# Redesigning an antibody Fv against TusB

The binder covered a patch of loops, short strands and helices on the sulfurtransferase complex subunit TusB from a Halieaceae bacterium. Prolines and other nonpolar side chains lay there among serines and charged residues. Every structure and binding effect described here was computed, and none was measured.

Target sequence: MVLHMLYGMEQLPECAALLTSADTVIVMEPATITIDSNTLSSLPCPAFALDTAALTTPDDENLPRIDVAKWVELTSRYSHSMTWR

Starting antibody: VH: QVQLQESGPGLVKPSETLSLTCTVSGGSISSGNYLWGWIRQPPGKGLEWIGSIFLSQVTTYNPSLKSRVTISVDTSKNQFSLKMNSMTAADTAVYYCARISLRRGDDDDDDDDEGINYWGQGTLVTVSS VL: QSALTQPPSVSGAPGQRVAISCTGSSANFGPGTYLHWYQQLPRTAPKLLIYGDSNRPSGVPDRFSGSQSGTSASLVITGLQPEDEADYFCQSLRIAGLTTVFGTGTKVTVL

Predicted structure:
């Protein structure tokens, strides 16, 4: 079970090739990139946008938001993580 | 074993708010990759998903009900709750709480419980004046 | 929003094979979705019968099988038995979006 922290959509094909239904994907800086929510909705595991105080955009029903406190909790729960820059 | 039990009033007046609570025993609502959901079934009819909570934080709702439904959690009591505003006779149904797995079953499976869903026994809610 | 479509009823004699279809839109059957099937005996909560398209939980007989192709899924019961008389529901889960929808239900009658 792997927590995937995605900083850009360029790495999504490589990330997606490694996913199982036990994994979780977090888009770390959603305000700084163009998110393809339709592609993210096809993934085999839950995917979230990290919700920071700087975001004013509406929620995307295909990419729910989680706050920073929950992200920190997830990092302690998963024994393995990958960062995609 | 995980057990779920619904509690709340069986009778609600029209236009009032339904409030139901699901108590979970034998497992934590904060553990694993599960949806903790509310589902209803009008007498003699099919199942309708109302909404769910994930990671004790992320709520998702049936679009047709979203404007009048709120799901919340109390992790210290191991409970999650449903509030539904503006009840009408059409909302008369058996209401279930359930744990719904997000796993496909083709991954590395270290827990025999991953593909098992648990349902409460259901509670009849009648909307009548 | 839209319930998945199932036949209202199917029937068979003991020992026969019955199949229950479940159809819907590409939103409910595309990549990142999985199907569950439930059996509901009268006046009881639904019981999980098939998860993740085709997997049987412990205690479910192997005469129950599930499959999915395109925008359609199927539950097959072989060796039909009197206790199989129940309502059957499919459920589609959209994993990344964390939403789900049930089918309209099928009554299985054992003749």
């Amino acid at each position: 079970m792997v927590l995937h922290m995605l900083y850009g959509m360029e790495q999504l094909p490589e990330c997606a090739a490694l996913l199982t239904s036990a994994d979780t994907v977090i888009v770390m800086e959603p305000a700084t990139i163009t998110i393809d929510s339709n592609t993210l909705s096809s993934l085999p595991c839950p995917a979230f946008a990290l919700d920071t105080a700087a975001l004013t955009t509406p929620d995307d029903e295909n990419l729910p938001r989680i706050d920073v406190a929950k992200w920190v909790e997830l990092t302690s729960r998963y024994s393995h993580s990958m960062t995609w820059r | 074993q995980v057990q779920l039990q619904e509690s709340g009033p069986g009778l609600v007046k029209p236009s009032e708010t339904l409030s139901l609570t699901c108590t979970v025993s034998g497992g934590s609502i904060s553990s694993g990759n599960y949806l903790w959901g509310w589902i209803r079934q009008p007498p003699g009819k099919g199942l309708e998903w109302i909404g769910s909570i994930f990671l004790s934080q992320v709520t998702t709702y049936n679009p047709s009900l979203k404007s009048r439904v709120t799901i919340s959690v109390d992790t210290s009591k191991n409970q999650f709750s449903l509030k539904m505003n503006s009840m009408t006779a059409a909302d008369t149904a058996v209401y279930y709480c359930a744990r719904i797995s997000l796993r496909r079953g083709d991954d590395d499976d270290d827990d025999d419980d991953e593909g098992i869903n648990y349902w409460g026994q259901g509670t009849l809610v009648t909307v009548s004046s | 929003q839209s319930a998945l479509t199932q036949p209202p009823s199917v029937s068979g004699a003991p020992g026969q094979r019955v199949a229950i279809s479940c159809t819907g839109s590409s939103a409910n059957f595309g990549p990142g979705t999985y199907l569950h099937w439930y059996q509901q005996l009268p006046r009881t909560a639904p019981k999980l019968l098939i998860y993740g398209d085709s997997n049987r939980p412990s205690g479910v007989p192997d005469r129950f099988s599930g499959s999915q192709s395109g925008t359609s899924a199927s539950l097959v019961i072989t060796g039909l038995q009197p206790e199989d008389e129940a309502d059957y529901f499919c459920q589609s889960l959209r994993i990344a979006g964390l939403t789900t929808v049930f089918g309209t239900g099928t009554k299985v009658t054992v003749l």

Numbering runs sequentially along each chain, not by an antibody scheme. Binder residues are marked heavy-chain or light-chain, and all others are the target's.

At the start, CDR-H2 lay against target Phe48 and the helix bearing Lys70, while CDR-L3 touched Ser41, Cys45, Pro46 and Phe48. CDR-H3 reached Ser21 and Ala22. Each round altered the baseline, meaning the best design so far, and was judged against it.

Round 1. Heavy-chain S30R replaced a serine whose backbone hydrogen-bonded to target Arg77, and heavy-chain Q57K a glutamine that bonded to Asp67 and rested against Lys70. All told, the variant was predicted to bind much more weakly. No reliable pose emerged. Added positive charge near Lys70 and Arg77 may have been repelled, though the two changes could not be separated.

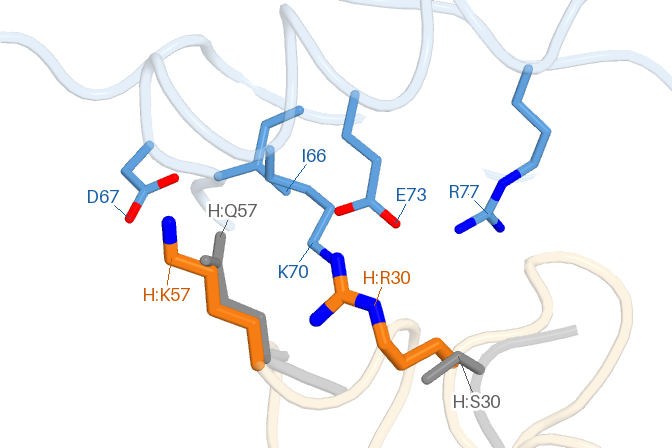
Heavy-chain S30R and Q57K are overlaid on the earlier pose near target Asp67, Lys70 and Arg77, with old side chains gray, new ones orange and target residues blue. The close-ups each come from a single predicted structure, whose polar contacts are dashed; the text counts only contacts that most of the models share.

Round 2. Heavy-chain N33Y enlarged an asparagine that only grazed target Ser21 through Thr24 and Tyr78. With this change, the target was expected to find the antibody a looser partner. The tyrosine hydrogen-bonded to Tyr78 and the Ala22 backbone, but heavy-chain Leu55 lost its packing against Phe48, Lys70 and Leu74, which probably outweighed the new bonds.

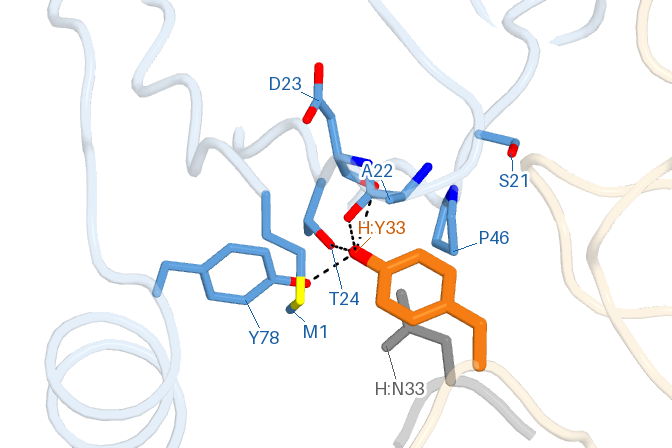
Heavy-chain N33Y is shown with target Ala22 and Tyr78.

Round 3. Heavy-chain V58I enlarged a valine lying against target Phe48 and Pro64, while heavy-chain L102P replaced a leucine that brushed Ser21 and Pro46. On this prediction, the pair would make binding weaker. The isoleucine met Phe48, Ile66 and Leu74, but heavy-chain Leu55 came off Phe48. Crowding in CDR-H2 or proline's constraint on CDR-H3 could have been responsible.

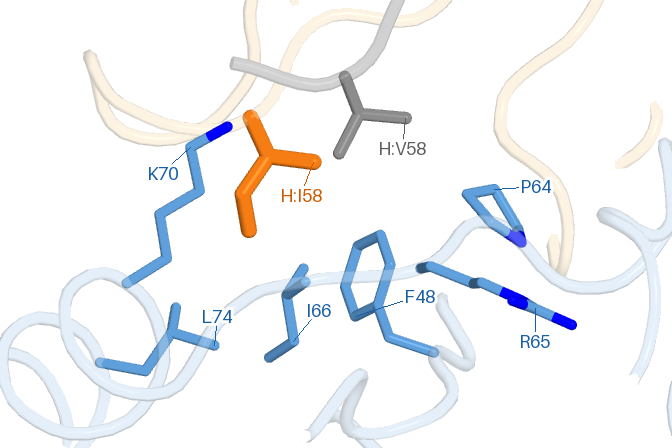
Heavy-chain V58I appears among target Phe48, Pro64, Ile66 and Leu74.

Round 4. Light-chain I95V trimmed one carbon from an isoleucine resting on target Cys45 and Pro46. The predicted consequence was strengthened binding, and the variant became the baseline. Valine kept both contacts and added Pro44, while heavy-chain Asn33 gained a hydrogen bond to the Ser21 backbone. The smaller branched side chain probably settled more easily against this proline-rich loop.

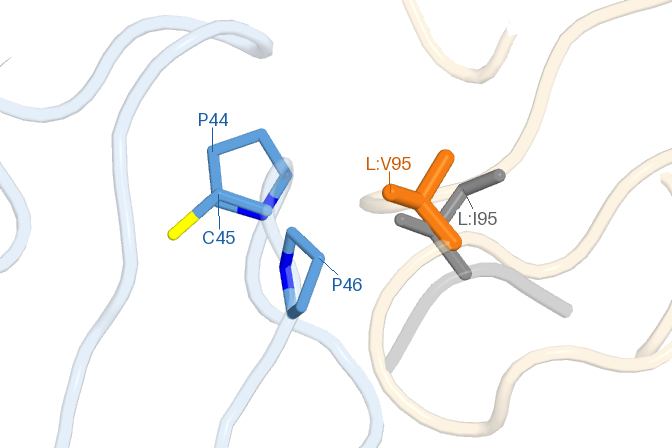
Light-chain I95V is shown beside target Pro44, Cys45 and Pro46.

Round 5. Light-chain L98Y replaced a leucine packed against target Pro46 and Phe48. The computation gave weaker binding. Tyrosine kept those contacts, reached Pro64 and bonded to the Ala47 backbone. However, heavy-chain Gln57 and heavy-chain Asp106 lost bonds to the target backbone, suggesting that making room for the ring disturbed other loops.

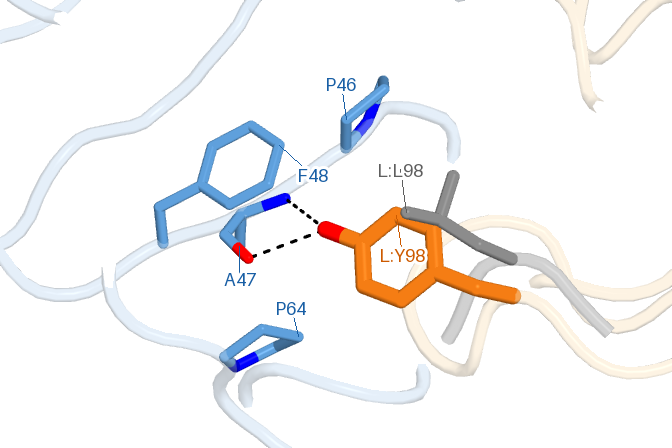
Light-chain L98Y appears with target Pro46, Ala47, Phe48 and Pro64.

Round 6. Heavy-chain R104D reversed the charge of an arginine whose backbone hydrogen-bonded to target Ser21. The variant showed poorer predicted binding. Aspartate hardly reached Ser21, and heavy-chain Asn33 also lost its bond there. Another negative charge beside the aspartate run in CDR-H3 may have reshaped the loop, since even a backbone contact can depend on the side chain.

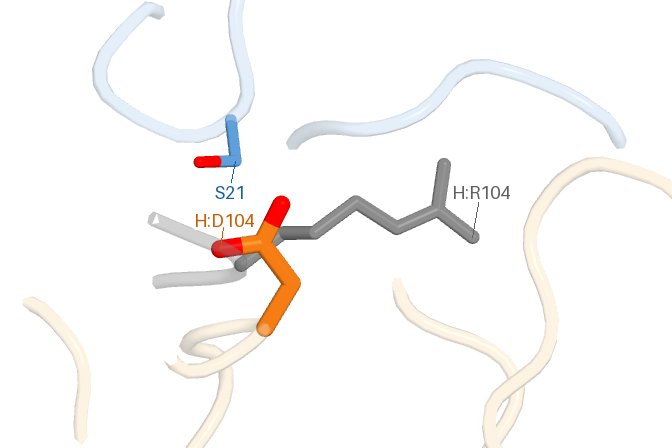
Heavy-chain R104D is drawn beside target Ser21.

Round 7. Heavy-chain L102I altered the leucine skimming target Ser21 and Pro46, and light-chain A96E replaced an alanine nestled against Ser41 and Leu43. All told, this variant was modelled as binding far more weakly, with no dependable pose. A long, charged glutamate may not have fitted the alanine's space, although its effect was not isolated.

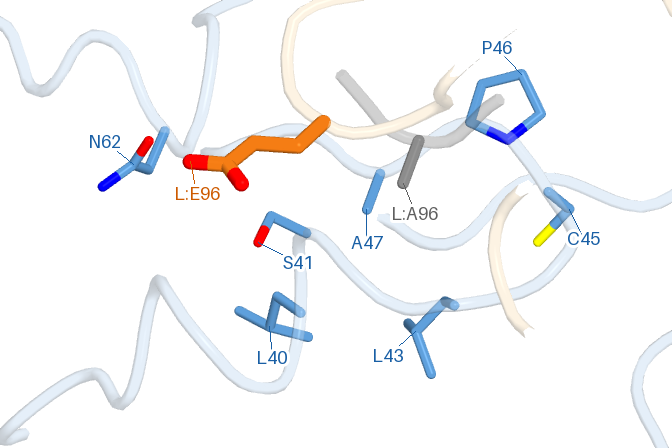
Light-chain A96E is overlaid on the earlier pose near target Ser41 and Leu43.

Round 8. Heavy-chain S30R returned at the serine bonded to target Arg77, now with heavy-chain D106N, at an aspartate that touched Thr20 and hydrogen-bonded to Ser21. The target was predicted to find this antibody a looser partner. The arginine kept the backbone bond but brought like charge close to Arg77, while the asparagine held no steady contact. Either could explain the loss.

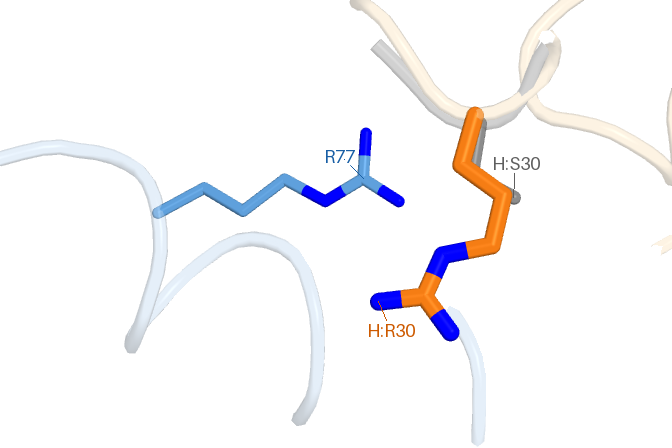
Heavy-chain S30R is shown next to target Arg77.

Round 9. Heavy-chain R103Q replaced an arginine lying on target Ala22, and light-chain V95Y the valine covering Pro44, Cys45 and Pro46. On this prediction, the changes would make binding much weaker. Glutamine merely brushed Ser21, tyrosine missed Pro46, and heavy-chain Arg104 lost its bond to Ser21. Both CDR3 loops seemed to fit less well, so neither change could be singled out.

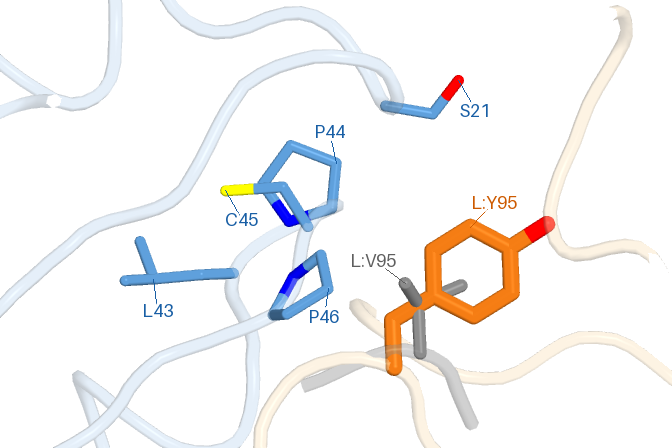
Light-chain V95Y appears against target Pro44, Cys45 and Pro46.

Round 10. Heavy-chain N33K replaced the asparagine bonded to the target's Ser21 backbone, and light-chain P31T a proline that scarcely met Ser42. The expected consequence was weakened binding. Threonine settled against Ser42, but lysine found no stable partner. The lost hydrogen bond, or the loss of proline's rigidity, may have cost more than the new packing returned.

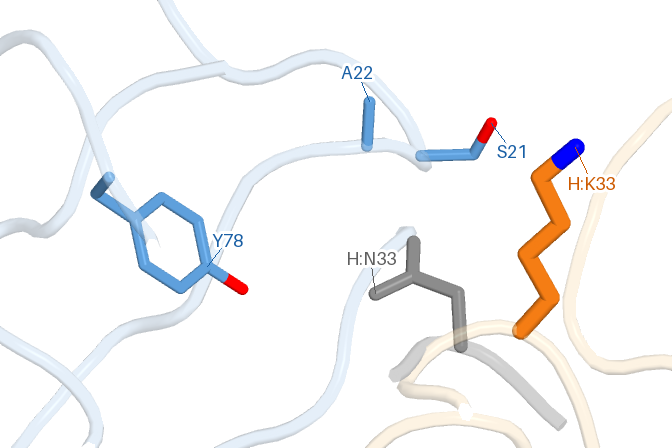
Heavy-chain N33K is drawn with target Ser21, Ala22 and Tyr78.

Round 11. Heavy-chain R103L and R104N removed the arginines that respectively packed against target Ala22 and bonded to Ser21. Weaker binding was computed for the pair. Leucine kept the packing and asparagine added contacts with Ser21, yet heavy-chain Asn33 and heavy-chain Asp106 lost their bonds to its backbone. The arginines may have helped organize their otherwise acidic loop.

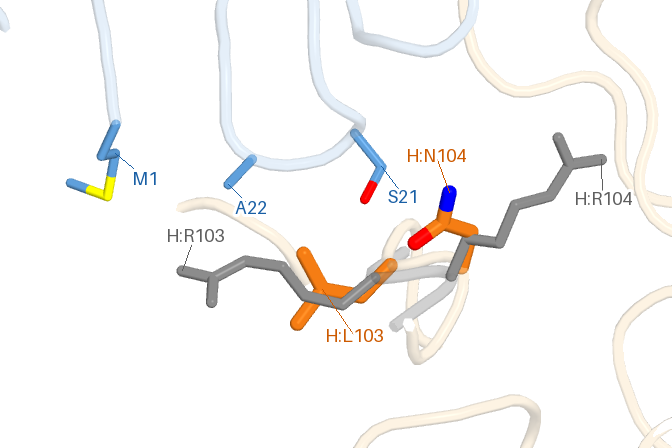
Heavy-chain R103L and R104N are shown near target Ser21 and Ala22.

Round 12. Heavy-chain Q57V replaced the glutamine contacting target Asp67 and Lys70, and light-chain G97N a glycine with no consistent contact. The variant showed better predicted binding, and both changes entered the baseline. The pose shifted, with valine lying against Lys70, Glu73 and Leu74 and bonding to Lys70 through its own backbone. Asparagine bonded to the Glu61 backbone and touched Asn62 and Pro64, while heavy-chain Leu55 moved from Phe48 to Arg77 and Tyr78. Nonpolar packing on the helix and a new polar anchor may both have helped, but neither was tested alone.

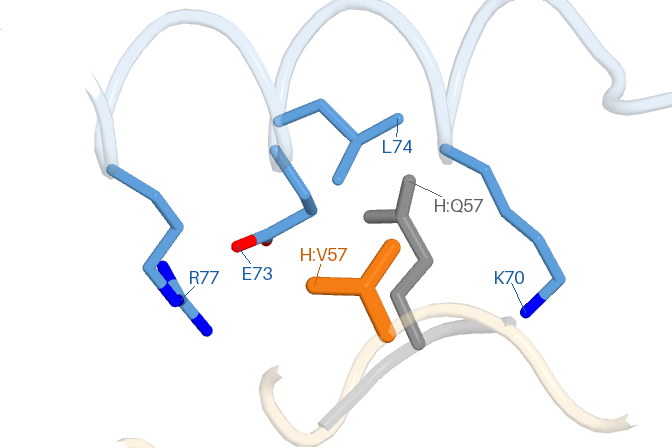
Heavy-chain Q57V appears with target Lys70, Glu73 and Leu74, with the old binder overlaid on the new pose.

Round 13. Light-chain A96I enlarged an alanine that now touched target Ser41 and shared a backbone-to-backbone hydrogen bond with Ala47. All told, the variant was predicted to bind more weakly. Isoleucine kept both contacts and added packing on Leu40 and Ala47. However, light-chain Arg94 lost its bond to Ser41 and light-chain Val95 left Pro44, so the extra bulk probably displaced its neighbors.

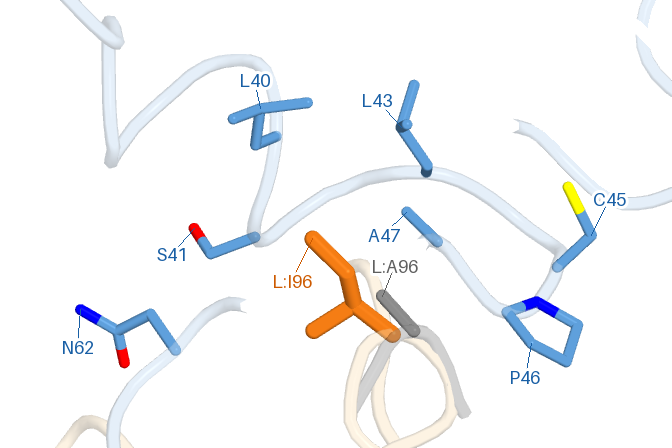
Light-chain A96I is shown among target Leu40, Ser41 and Ala47.

Round 14. Light-chain R94E reversed the charge of the arginine bonded to the target's Ser41 backbone, and light-chain A96V enlarged the alanine contacting Ser41 and Ala47. With both built in, the target was expected to find the antibody a far looser partner. No trustworthy pose was obtained. Losing a hydrogen-bond donor and crowding the alanine's site were both plausible causes.

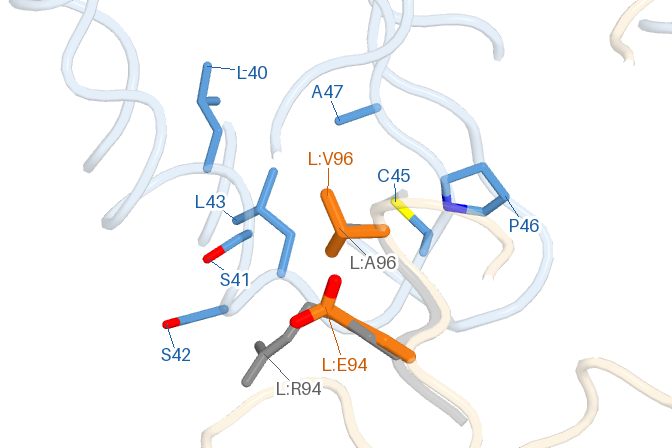
Light-chain R94E and A96V are overlaid on the earlier pose near target Ser41 and Ala47.

Round 15. Light-chain G32R gave a long side chain to a glycine that only skimmed target Ser41, Ser42 and Leu43. On this prediction, it would make binding weaker. Arginine bonded to the Ser42 backbone and lay along Ser42 through Pro44, but light-chain Val95 lost Pro44 and heavy-chain Val57 lost its bond to Lys70. The arginine apparently competed for surface already in use.

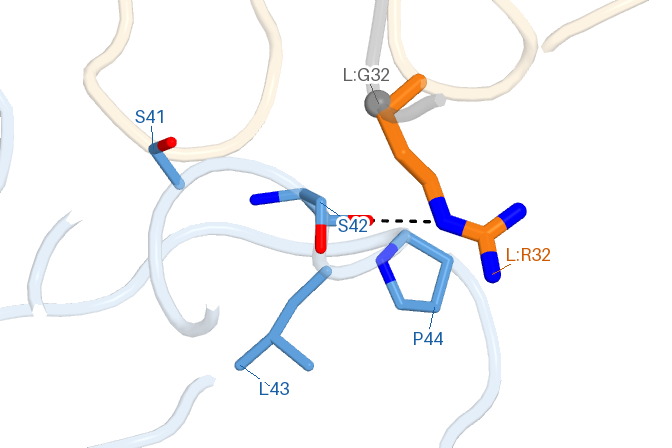
Light-chain G32R appears beside target Ser42, Leu43 and Pro44.

Round 16. Light-chain G32T changed the same lightly touching glycine, and light-chain R94I removed the arginine bonded to target Ser41. The modelled consequence was weakened binding. Threonine bonded to the Ser42 backbone and covered Ser42 through Pro44, while isoleucine hardly met Ser41. Light-chain Val95 again lost Pro44, so competition there or the missing bond could have mattered.

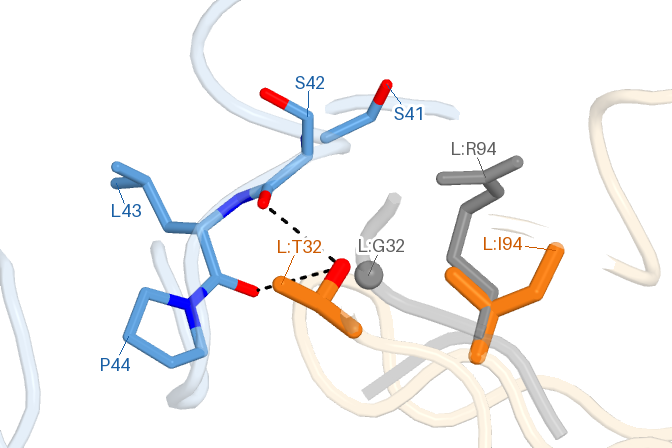
Light-chain G32T and R94I are drawn with target Ser41 through Pro44.

Round 17. Heavy-chain F54W enlarged a phenylalanine seated on target Pro46 and Phe48, and light-chain R94Y replaced the arginine bonded to Ser41. The variant showed much poorer predicted binding. Tryptophan added Thr24, and tyrosine bonded to the Ser37 and Ser41 backbones. Meanwhile heavy-chain Leu55 lost Tyr78, heavy-chain Val58 lost Leu74 and light-chain Val95 lost Pro44. One or both rings may have wedged the surfaces apart.

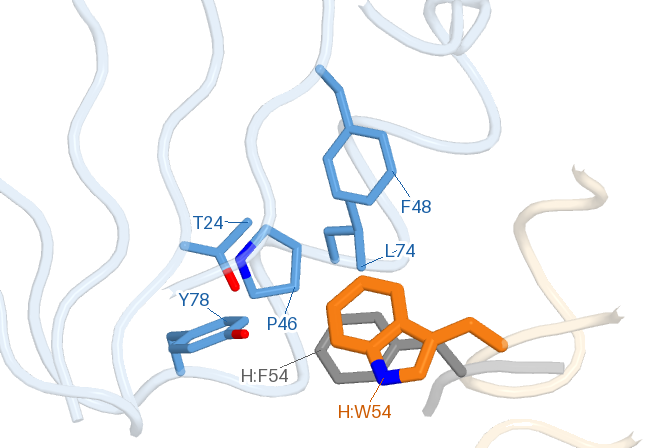
Heavy-chain F54W is shown with target Thr24, Pro46 and Phe48.

Round 18. Heavy-chain D107Y replaced an aspartate that just grazed target Ser21. The computation gave essentially unaltered binding, and the baseline stayed as it was. Tyrosine rested on Ala22 and light-chain Gly32 gained a backbone bond with Ser42, but heavy-chain Val58 came away from Ile66 and Leu74. Gains and losses may have cancelled.

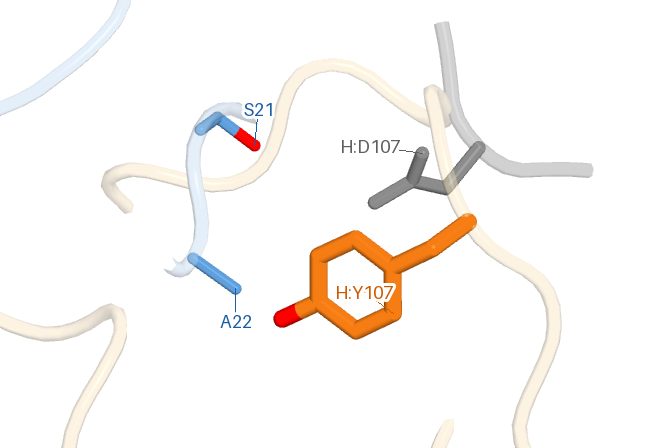
Heavy-chain D107Y appears near target Ser21 and Ala22.

The best design was the one from round 12, carrying heavy-chain Q57V with light-chain I95V and G97N. It was predicted to bind far better than the starting antibody, and its interface was modelled with confidence.

Final antibody: VH: QVQLQESGPGLVKPSETLSLTCTVSGGSISSGNYLWGWIRQPPGKGLEWIGSIFLSVVTTYNPSLKSRVTISVDTSKNQFSLKMNSMTAADTAVYYCARISLRRGDDDDDDDDEGINYWGQGTLVTVSS VL: QSALTQPPSVSGAPGQRVAISCTGSSANFGPGTYLHWYQQLPRTAPKLLIYGDSNRPSGVPDRFSGSQSGTSASLVITGLQPEDEADYFCQSLRVANLTTVFGTGTKVTVL

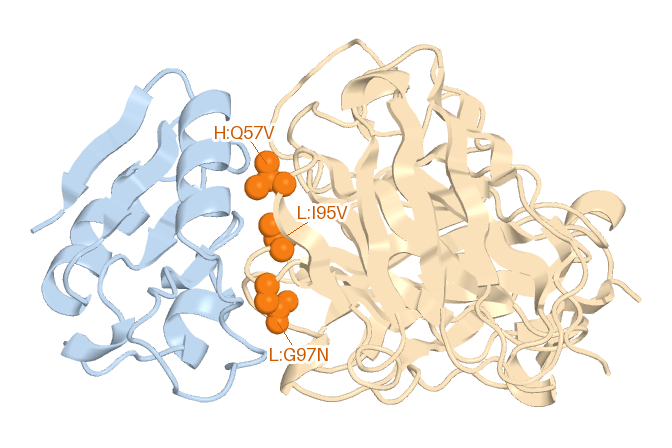
The whole final complex is shown with the target pale blue, the binder pale orange and side chains that differ from the start as orange spheres.

The predictions favored a nonpolar center, with heavy-chain Phe54 and light-chain Leu98 on target Pro46 and Phe48. Around it they favored modest aliphatic side chains: light-chain Val95 on Pro44 and Cys45, heavy-chain Val58 on Phe48, Ile66 and Leu74, heavy-chain Val57 along the Lys70 helix, and heavy-chain Leu55 on Arg77 and Tyr78. Hydrogen bonds to the target backbone came from the polar light-chain Arg94 and light-chain Asn97, and from the main chain of light-chain Ala96.

The predictions also favored keeping light-chain positions 32 and 96 small, and retaining heavy-chain Asn33 and the CDR-H3 arginines. They disfavored larger rings at the center, added positive charge near target Lys70 and Arg77, and acidic residues at light-chain positions 94 and 96, though most of that evidence came from paired changes. Larger side chains often gained contacts of their own while other residues lost theirs, so predicted binding was best served by changes that fitted the interface as a whole.